Scientist: The target is a bacterial DUF1257 domain-containing protein.

Target sequence: MSHIARIDLVISSLSDLEGACRDLGFQFMAEQKTYRWYGRWVGDAPMPDGITSEDLGKCDHAIRVPGCDYEVGVVKRDDHYILLWDNWSAGGLAAKIGPNAGILKQAYSVRRVRSEARRKGYRIRELRMKQGVRMVVTV

Starting minibinder: SLKDKLVAKAAAAIDGKPLMGEFVSLTLASLKELKEGDSVENPYKDDKGRIKLRIIITIKPDGRIIIQFDIFNNNNQ

Predicted complex (target, then binder):
């Protein structure tokens, strides 16, 4: 069922989002004002908070995922950005970044921890685990 | 005290920072009550009950504070 949903992730740093995109081989499309999706709302899913039907497919930037017909919309809110997407299987996004966009969420969150540790001057060590990334910060 | 300064520094590093869709919050009181060698764990789960983020804070015997972030993509399922 095709509809726009919000990825459960708050973007406080565009530079860390851009870095996460580079880490994943995605393209951050600065100032792209629309993102590709099915183009029509199908089903009874609730509208994301703060989004009207006229807002669908509109964004401030987009993320292009190679091999996918659909894009992730990056939308400015007061002091942060939100991410909007259509995860219908025909668009290909869920197959690339997970049904809840966990691959993108992880890449961004790793960058956020690293950036904060570096800004504060803390020592950081990163370890790949079977199911994730372990980041060890010495304060 | 030195411990109080280190606890405040650790809290400022993680308090209120959004990670994996969570606004992480720790209070200075919770950290100040930890004994050296102890740790506190804060797990955060996705909508299917799987751990997506786990934060472990340890106060080492020598007074250092270690913050461990376990970040999972939960791509399966």
């Amino acid at each position: 069922m095709s509809h726009i949903a919000r990825i459960d992730l708050v973007i406080s740093s565009l530079s860390d989002l851009e870095g996460a995109c580079r880490d994943l081989g995605f393209q951050f499309m600065a100032e792209q004002k629309t993102y590709r999706w099915y183009g029509r709302w199908v089903g009874d899913a609730p509208m994301p908070d703060g989004i009207t039907s006229e807002d669908l497919g509109k964004c401030d930037h987009a993320i292009r995922v190679p091999g996918c017909d659909y894009e992730v919309g990056v939308v400015k809110r007061d002091d942060h950005y939100i991410l909007l997407w259509d995860n219908w299987s025909a668009g290909g996004l869920a197959a690339k970044i997970g049904p809840n966009a966990g691959i993108l969420k992880q890449a961004y969150s790793v960058r956020r921890v690293r950036s904060e540790a570096r800004r504060k001057g803390y020592r950081i060590r990163e370890l790949r685990m079977k199911q994730g990334v372990r980041m060890v910060v010495t304060v | 005290s030195l411990k109080d300064k280190l606890v405040a520094k650790a809290a400022a590093a993680i308090d209120g920072k959004p990670l994996m869709g969570e606004f992480v919050s720790l209070t200075l009181a919770s950290l100040k009550e930890l004994k050296e060698g102890d740790s506190v764990e804060n797990p955060y789960k996705d909508d299917k009950g799987r751990i997506k983020l786990r934060i472990i804070i340890t106060i080492k015997p020598d007074g250092r504070i270690i913050i461990q972030f376990d970040i999972f993509n939960n791509n399966n399922q």

Colleague: All structures and binding effects here are predicted, and none is measured.

Scientist: What does mutating the binder's methionine 20 to aspartate do to affinity?

Colleague: It lowers predicted affinity sharply. This loop methionine rests against the target's Lys105, Gln106 and Ser109. Aspartate, short and charged, keeps no steady contact, and the binder shifts. The starting design remains the template, our best so far.

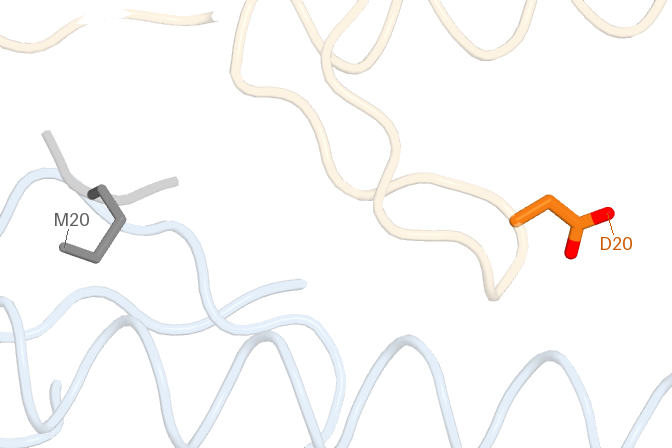
Methionine 20 to aspartate, old binder overlaid on the new pose, with old side chains gray, new ones orange and target residues blue, though none is near enough to draw here. Throughout, dashed lines are the polar contacts of just the one model drawn; some don't hold up in repeat predictions, and the text doesn't count them.

Scientist: Do lysine 17 to methionine, proline 43 to valine, phenylalanine 69 to isoleucine and asparagine 75 to aspartate together improve on the template?

Colleague: Yes, predicted affinity is better, and all four enter the template. The binder's Met17 lies against target Glu116 and Ala117, where lysine only grazed Glu116. Its Asp75 hydrogen-bonds to the target backbone from Asn100 to Gly102, plausibly because a carboxylate suits backbone NH groups. Binder Ile69 keeps target Val113 but gives up Val137, and Val43 makes no steady contact. No mutation can be credited alone.

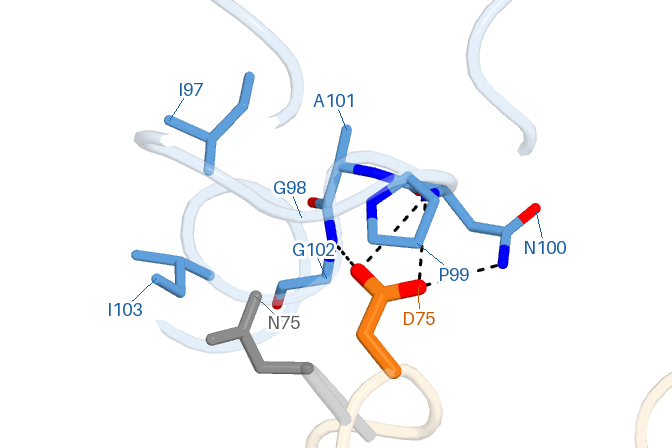
Asparagine 75 to aspartate beside target Ile97 through Ile103.

Scientist: Does binding get worse or better with alanine 13 to proline?

Colleague: Much worse, the prediction says. This first-helix alanine nestles against target Tyr122 and Val139, and its backbone hydrogen-bonds to Lys120. Proline loses all of that, probably by distorting the helix. The pose moves, and binder Ala12 and Asp15 also let go of Lys120.

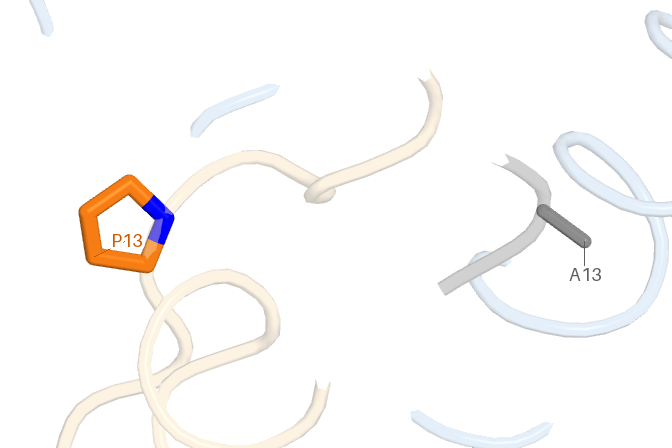
Alanine 13 to proline, old binder overlaid on the new pose, with no target residue in range.

Scientist: What does glutamine 68 to glutamate do?

Colleague: Nothing meaningful to predicted affinity. Glutamine, on the binder's third strand, already leans on target Arg134. Glutamate adds a salt bridge there and touches Val136, but the cost of shedding water may cancel the benefit. The template keeps glutamine.

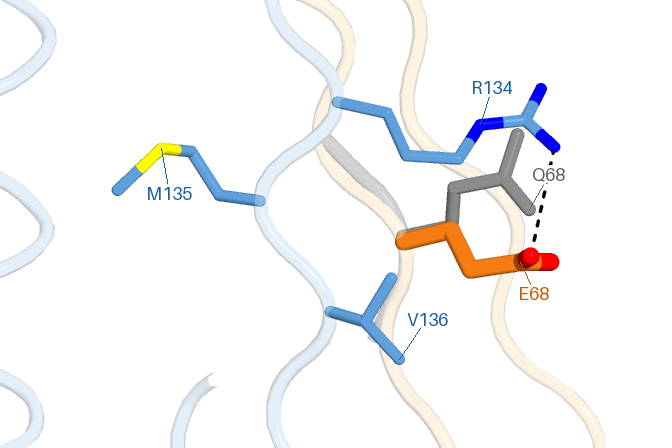
Glutamine 68 to glutamate with target Arg134, Met135 and Val136.

Scientist: Does combining methionine 20 to tyrosine, isoleucine 69 to serine, isoleucine 71 to leucine and asparagine 74 to lysine beat the template?

Colleague: No, predicted affinity is poorer. Both third-strand positions keep their backbone pairing, but Ser69 loses target Val113, and Leu71 trades target Gln106, Ser109 and Val110 for Met135. Binder Tyr20 finds no steady partner, while Lys74 reaches target Gln131. Lost packing on the target helix is a likely cause, though it isn't isolated.

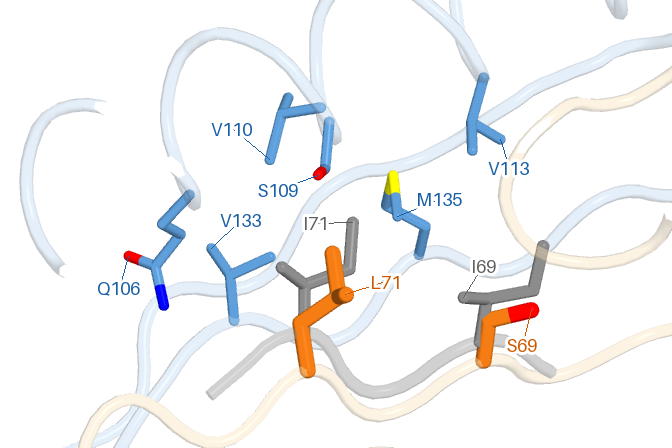
Isoleucine 71 to leucine and isoleucine 69 to serine near target Gln106, Ser109, Val110, Val113 and Met135.

Scientist: Is binding worse or better with asparagine 74 to glutamine?

Colleague: Neither, by the prediction, so the template stands. The loop asparagine only brushes target Lys105. The longer glutamine hydrogen-bonds to it, but such a bond may merely replace one with water.

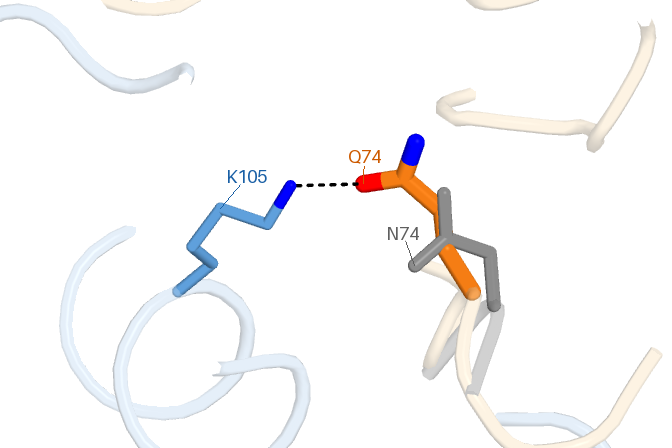
Asparagine 74 to glutamine with target Lys105.

Scientist: What does methionine 20 to glutamine do?

Colleague: It raises predicted affinity, and this mutant becomes the template. Methionine at this loop position no longer has a steady target contact, and glutamine has none either, so the contacts don't explain the gain.

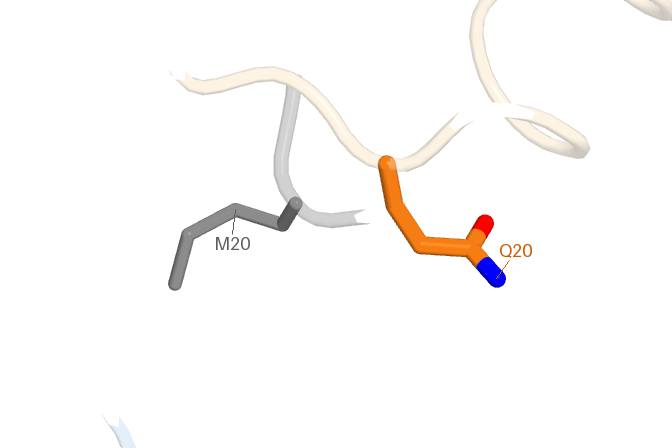
Methionine 20 to glutamine, old binder overlaid on the new pose, with no target residue in range.

Scientist: Do alanine 12 to threonine, alanine 13 to glycine, arginine 54 to lysine and isoleucine 66 to leucine give better affinity?

Colleague: No, it is predicted to be poorer. Binder positions 12 and 13 still bond to target Lys120, but glycine has no methyl group to lay against Tyr122 and Val139. That may be the cost, since binder Lys54 still sits near the like-charged target Arg134, and Leu66 still touches target Thr138.

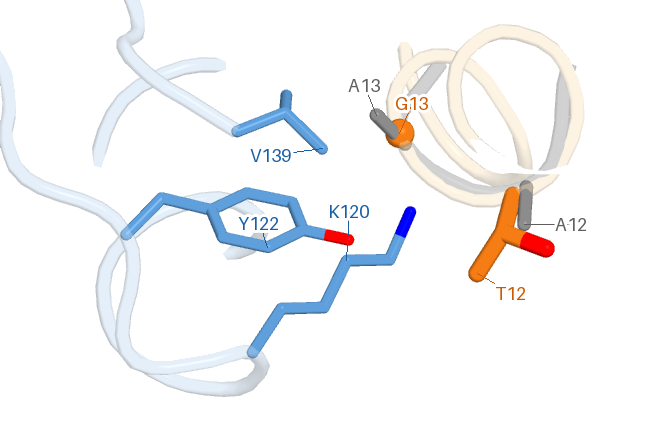
Alanine 13 to glycine and alanine 12 to threonine with target Lys120, Tyr122 and Val139.

Scientist: Does phenylalanine 72 to tyrosine make binding worse or better?

Colleague: Neither, in the prediction. Either ring, at the end of the binder's third strand, rests on target Gln131, and the hydroxyl adds no bond. Phenylalanine stays.

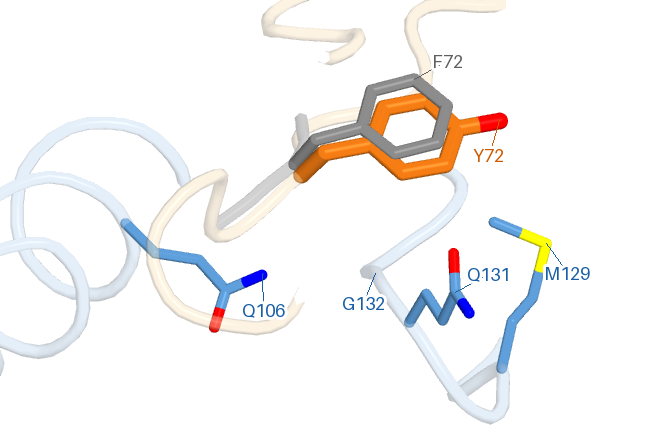
Phenylalanine 72 to tyrosine with target Gln106, Met129, Gln131 and Gly132.

Scientist: What does methionine 17 to phenylalanine do?

Colleague: Predicted affinity holds steady, and methionine stays. In the template this loop residue covers target Val113, Glu116 and Ala117. The ring retains the first two, suggesting that either hydrophobic shape serves.

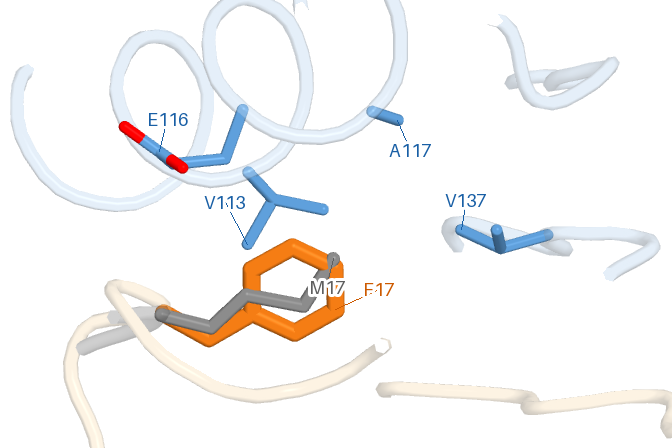
Methionine 17 to phenylalanine near target Val113, Glu116, Ala117 and Val137.

Scientist: Do lysine 9 to isoleucine, aspartate 15 to asparagine, isoleucine 71 to leucine and phenylalanine 72 to aspartate outdo the template?

Colleague: No, predicted affinity is far poorer, and the pose shifts. Binder position 9 moves from target Val139 to a patch including Ala117 and Tyr122, while position 15 leaves target Lys120 for Val10 and Ser12. Binder Leu71 again loses target Gln106 and Val110, and Asp72 only skims Gln131. The new contacts apparently cannot replace the old, but the blame can't be divided.

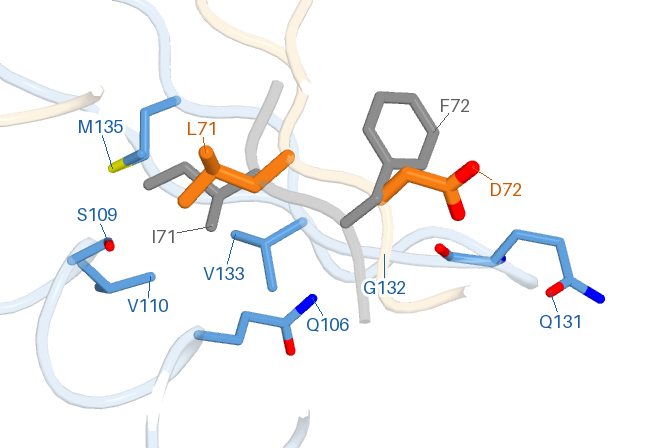
Isoleucine 71 to leucine and phenylalanine 72 to aspartate near target Gln106, Ser109, Val110, Gln131 and Met135.

Scientist: Is binding worse or better with isoleucine 14 to tyrosine, methionine 17 to glutamate, isoleucine 67 to arginine and phenylalanine 72 to leucine?

Colleague: It is predicted to be much worse. Binder Arg67 keeps its backbone pairing but loses target Val139. Binder Glu17 gives up the hydrophobic packing and grazes target Glu116, a like charge. The binder's Tyr14 and Leu72 hardly engage. Putting charges on nonpolar surface probably hurts, though neither is tested alone.

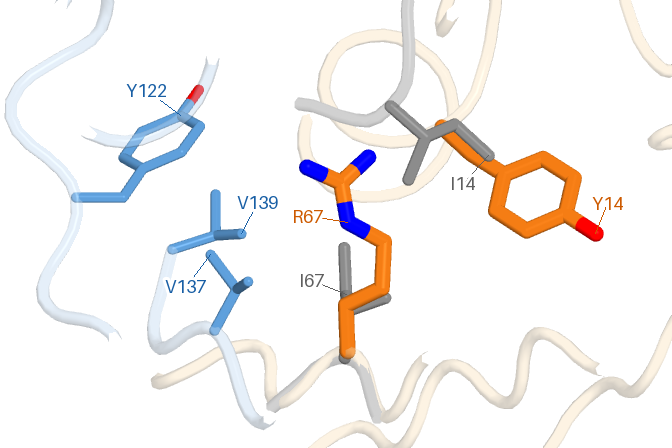
Isoleucine 67 to arginine and isoleucine 14 to tyrosine near target Tyr122, Val137 and Val139.

Scientist: What does aspartate 70 to leucine do?

Colleague: It lowers predicted affinity. This third-strand aspartate forms a salt bridge with target Arg134 and touches Met129. Leucine still lies against the arginine but loses both the bridge and the methionine, so the negative charge probably matters here.

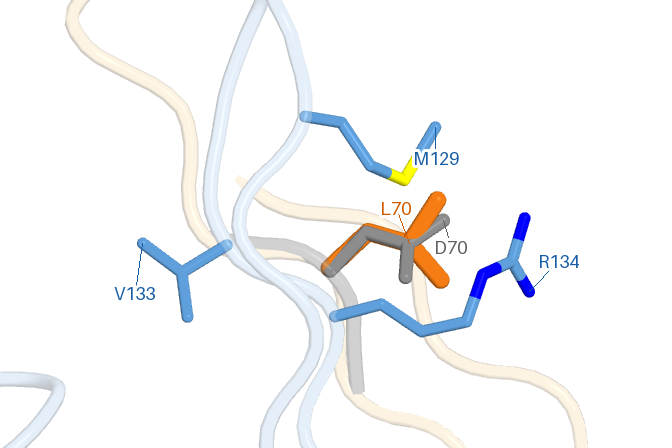
Aspartate 70 to leucine with target Met129, Val133 and Arg134.

Scientist: Does isoleucine 65 to leucine give better affinity than the template?

Colleague: No, predicted affinity is about equal, so isoleucine stays. This strand position holds target Val139 through backbone hydrogen bonding, which leucine supplies just as well.

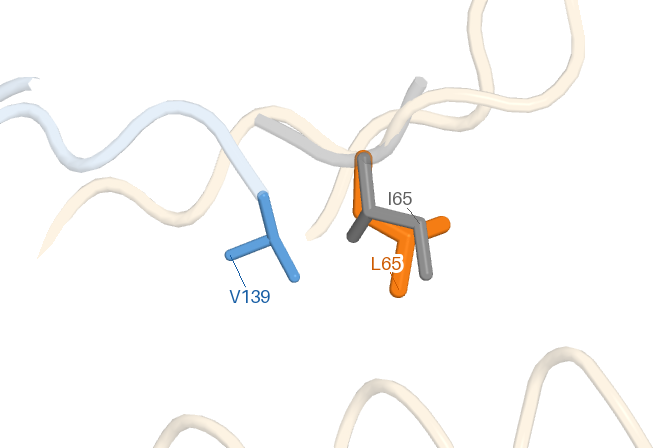
Isoleucine 65 to leucine with target Val139.

Scientist: Does binding get worse or better with alanine 13 to threonine?

Colleague: Worse, according to the prediction. Threonine still touches target Tyr122 and Val139, but binder positions 12, 13 and 15 all lose their backbone bonds to target Lys120. Its branched side chain may disturb the helix end, where alanine seems the best fit tried.

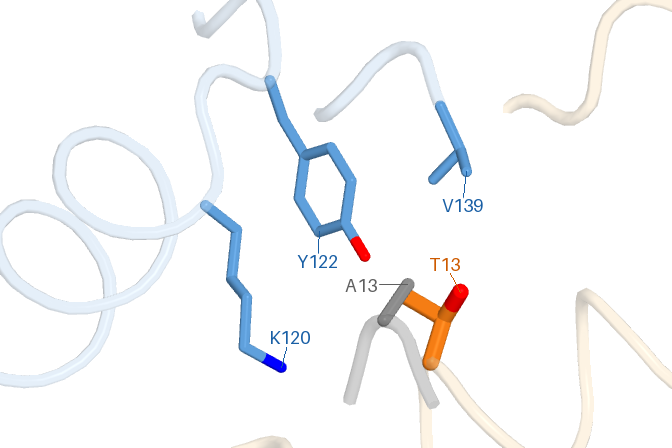
Alanine 13 to threonine with target Lys120, Tyr122 and Val139.

Scientist: What do aspartate 15 to glutamate, lysine 52 to arginine, isoleucine 66 to methionine and aspartate 75 to isoleucine do together?

Colleague: They lower predicted affinity. Binder Ile75 touches target Ile103 but cannot reproduce aspartate's hydrogen bonds to Asn100 and Gly102. Binder position 52 swaps a salt bridge with target Asp8 for a place beside the positive Lys105. The binder's Glu15 loses target Lys120, while Met66 keeps target Thr138. Any of these losses could contribute.

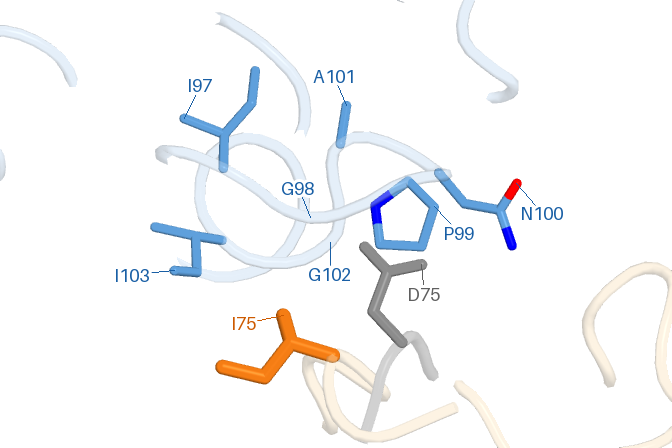
Aspartate 75 to isoleucine beside target Ile97 through Ile103.

Scientist: Which design comes out best overall?

Colleague: The template carrying Met17, Gln20, Val43, Ile69 and Asp75, which is predicted to bind far better than the start, with a confidently modelled interface.

Final sequence: SLKDKLVAKAAAAIDGMPLQGEFVSLTLASLKELKEGDSVENVYKDDKGRIKLRIIITIKPDGRIIIQIDIFNNDNQ

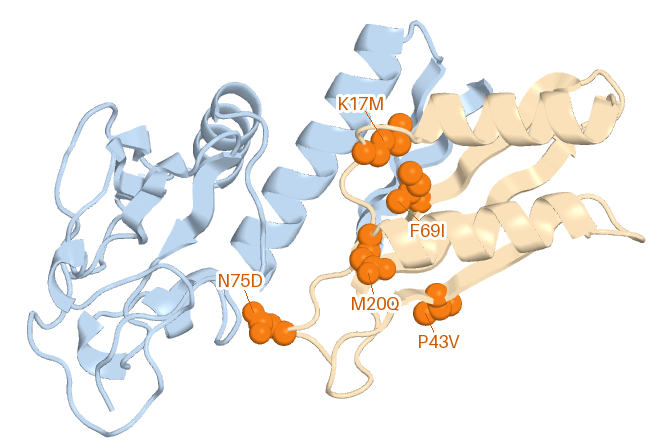
The final complex, target pale blue and binder pale orange, with side chains that differ from the start as orange spheres.

Scientist: So what does this target want from a binder?

Colleague: The predictions favor a strand whose backbone, at binder positions 65, 67, 69 and 71, pairs with the target's strand from Val133 to Val139. They favor isoleucines at 67, 69 and 71 for packing, an aspartate at 70 facing target Arg134, and an aromatic ring at 72.

Elsewhere on the binder, they favor alanine at 13 beside target Tyr122, with the nearby backbone bonding to Lys120. A hydrophobic residue suits 17, neutral glutamine suits 20, and aspartate at 75 appears to suit the target loop around Asn100.

They argue against proline or threonine at 13, aspartate at 20 and leucine at 70. Less certainly, since these come in groups, they argue against glycine at 13, leucine at 71 and charges at 17, 67 or 72. Extra polar contacts from 68 or 74 bring no meaningful predicted gain.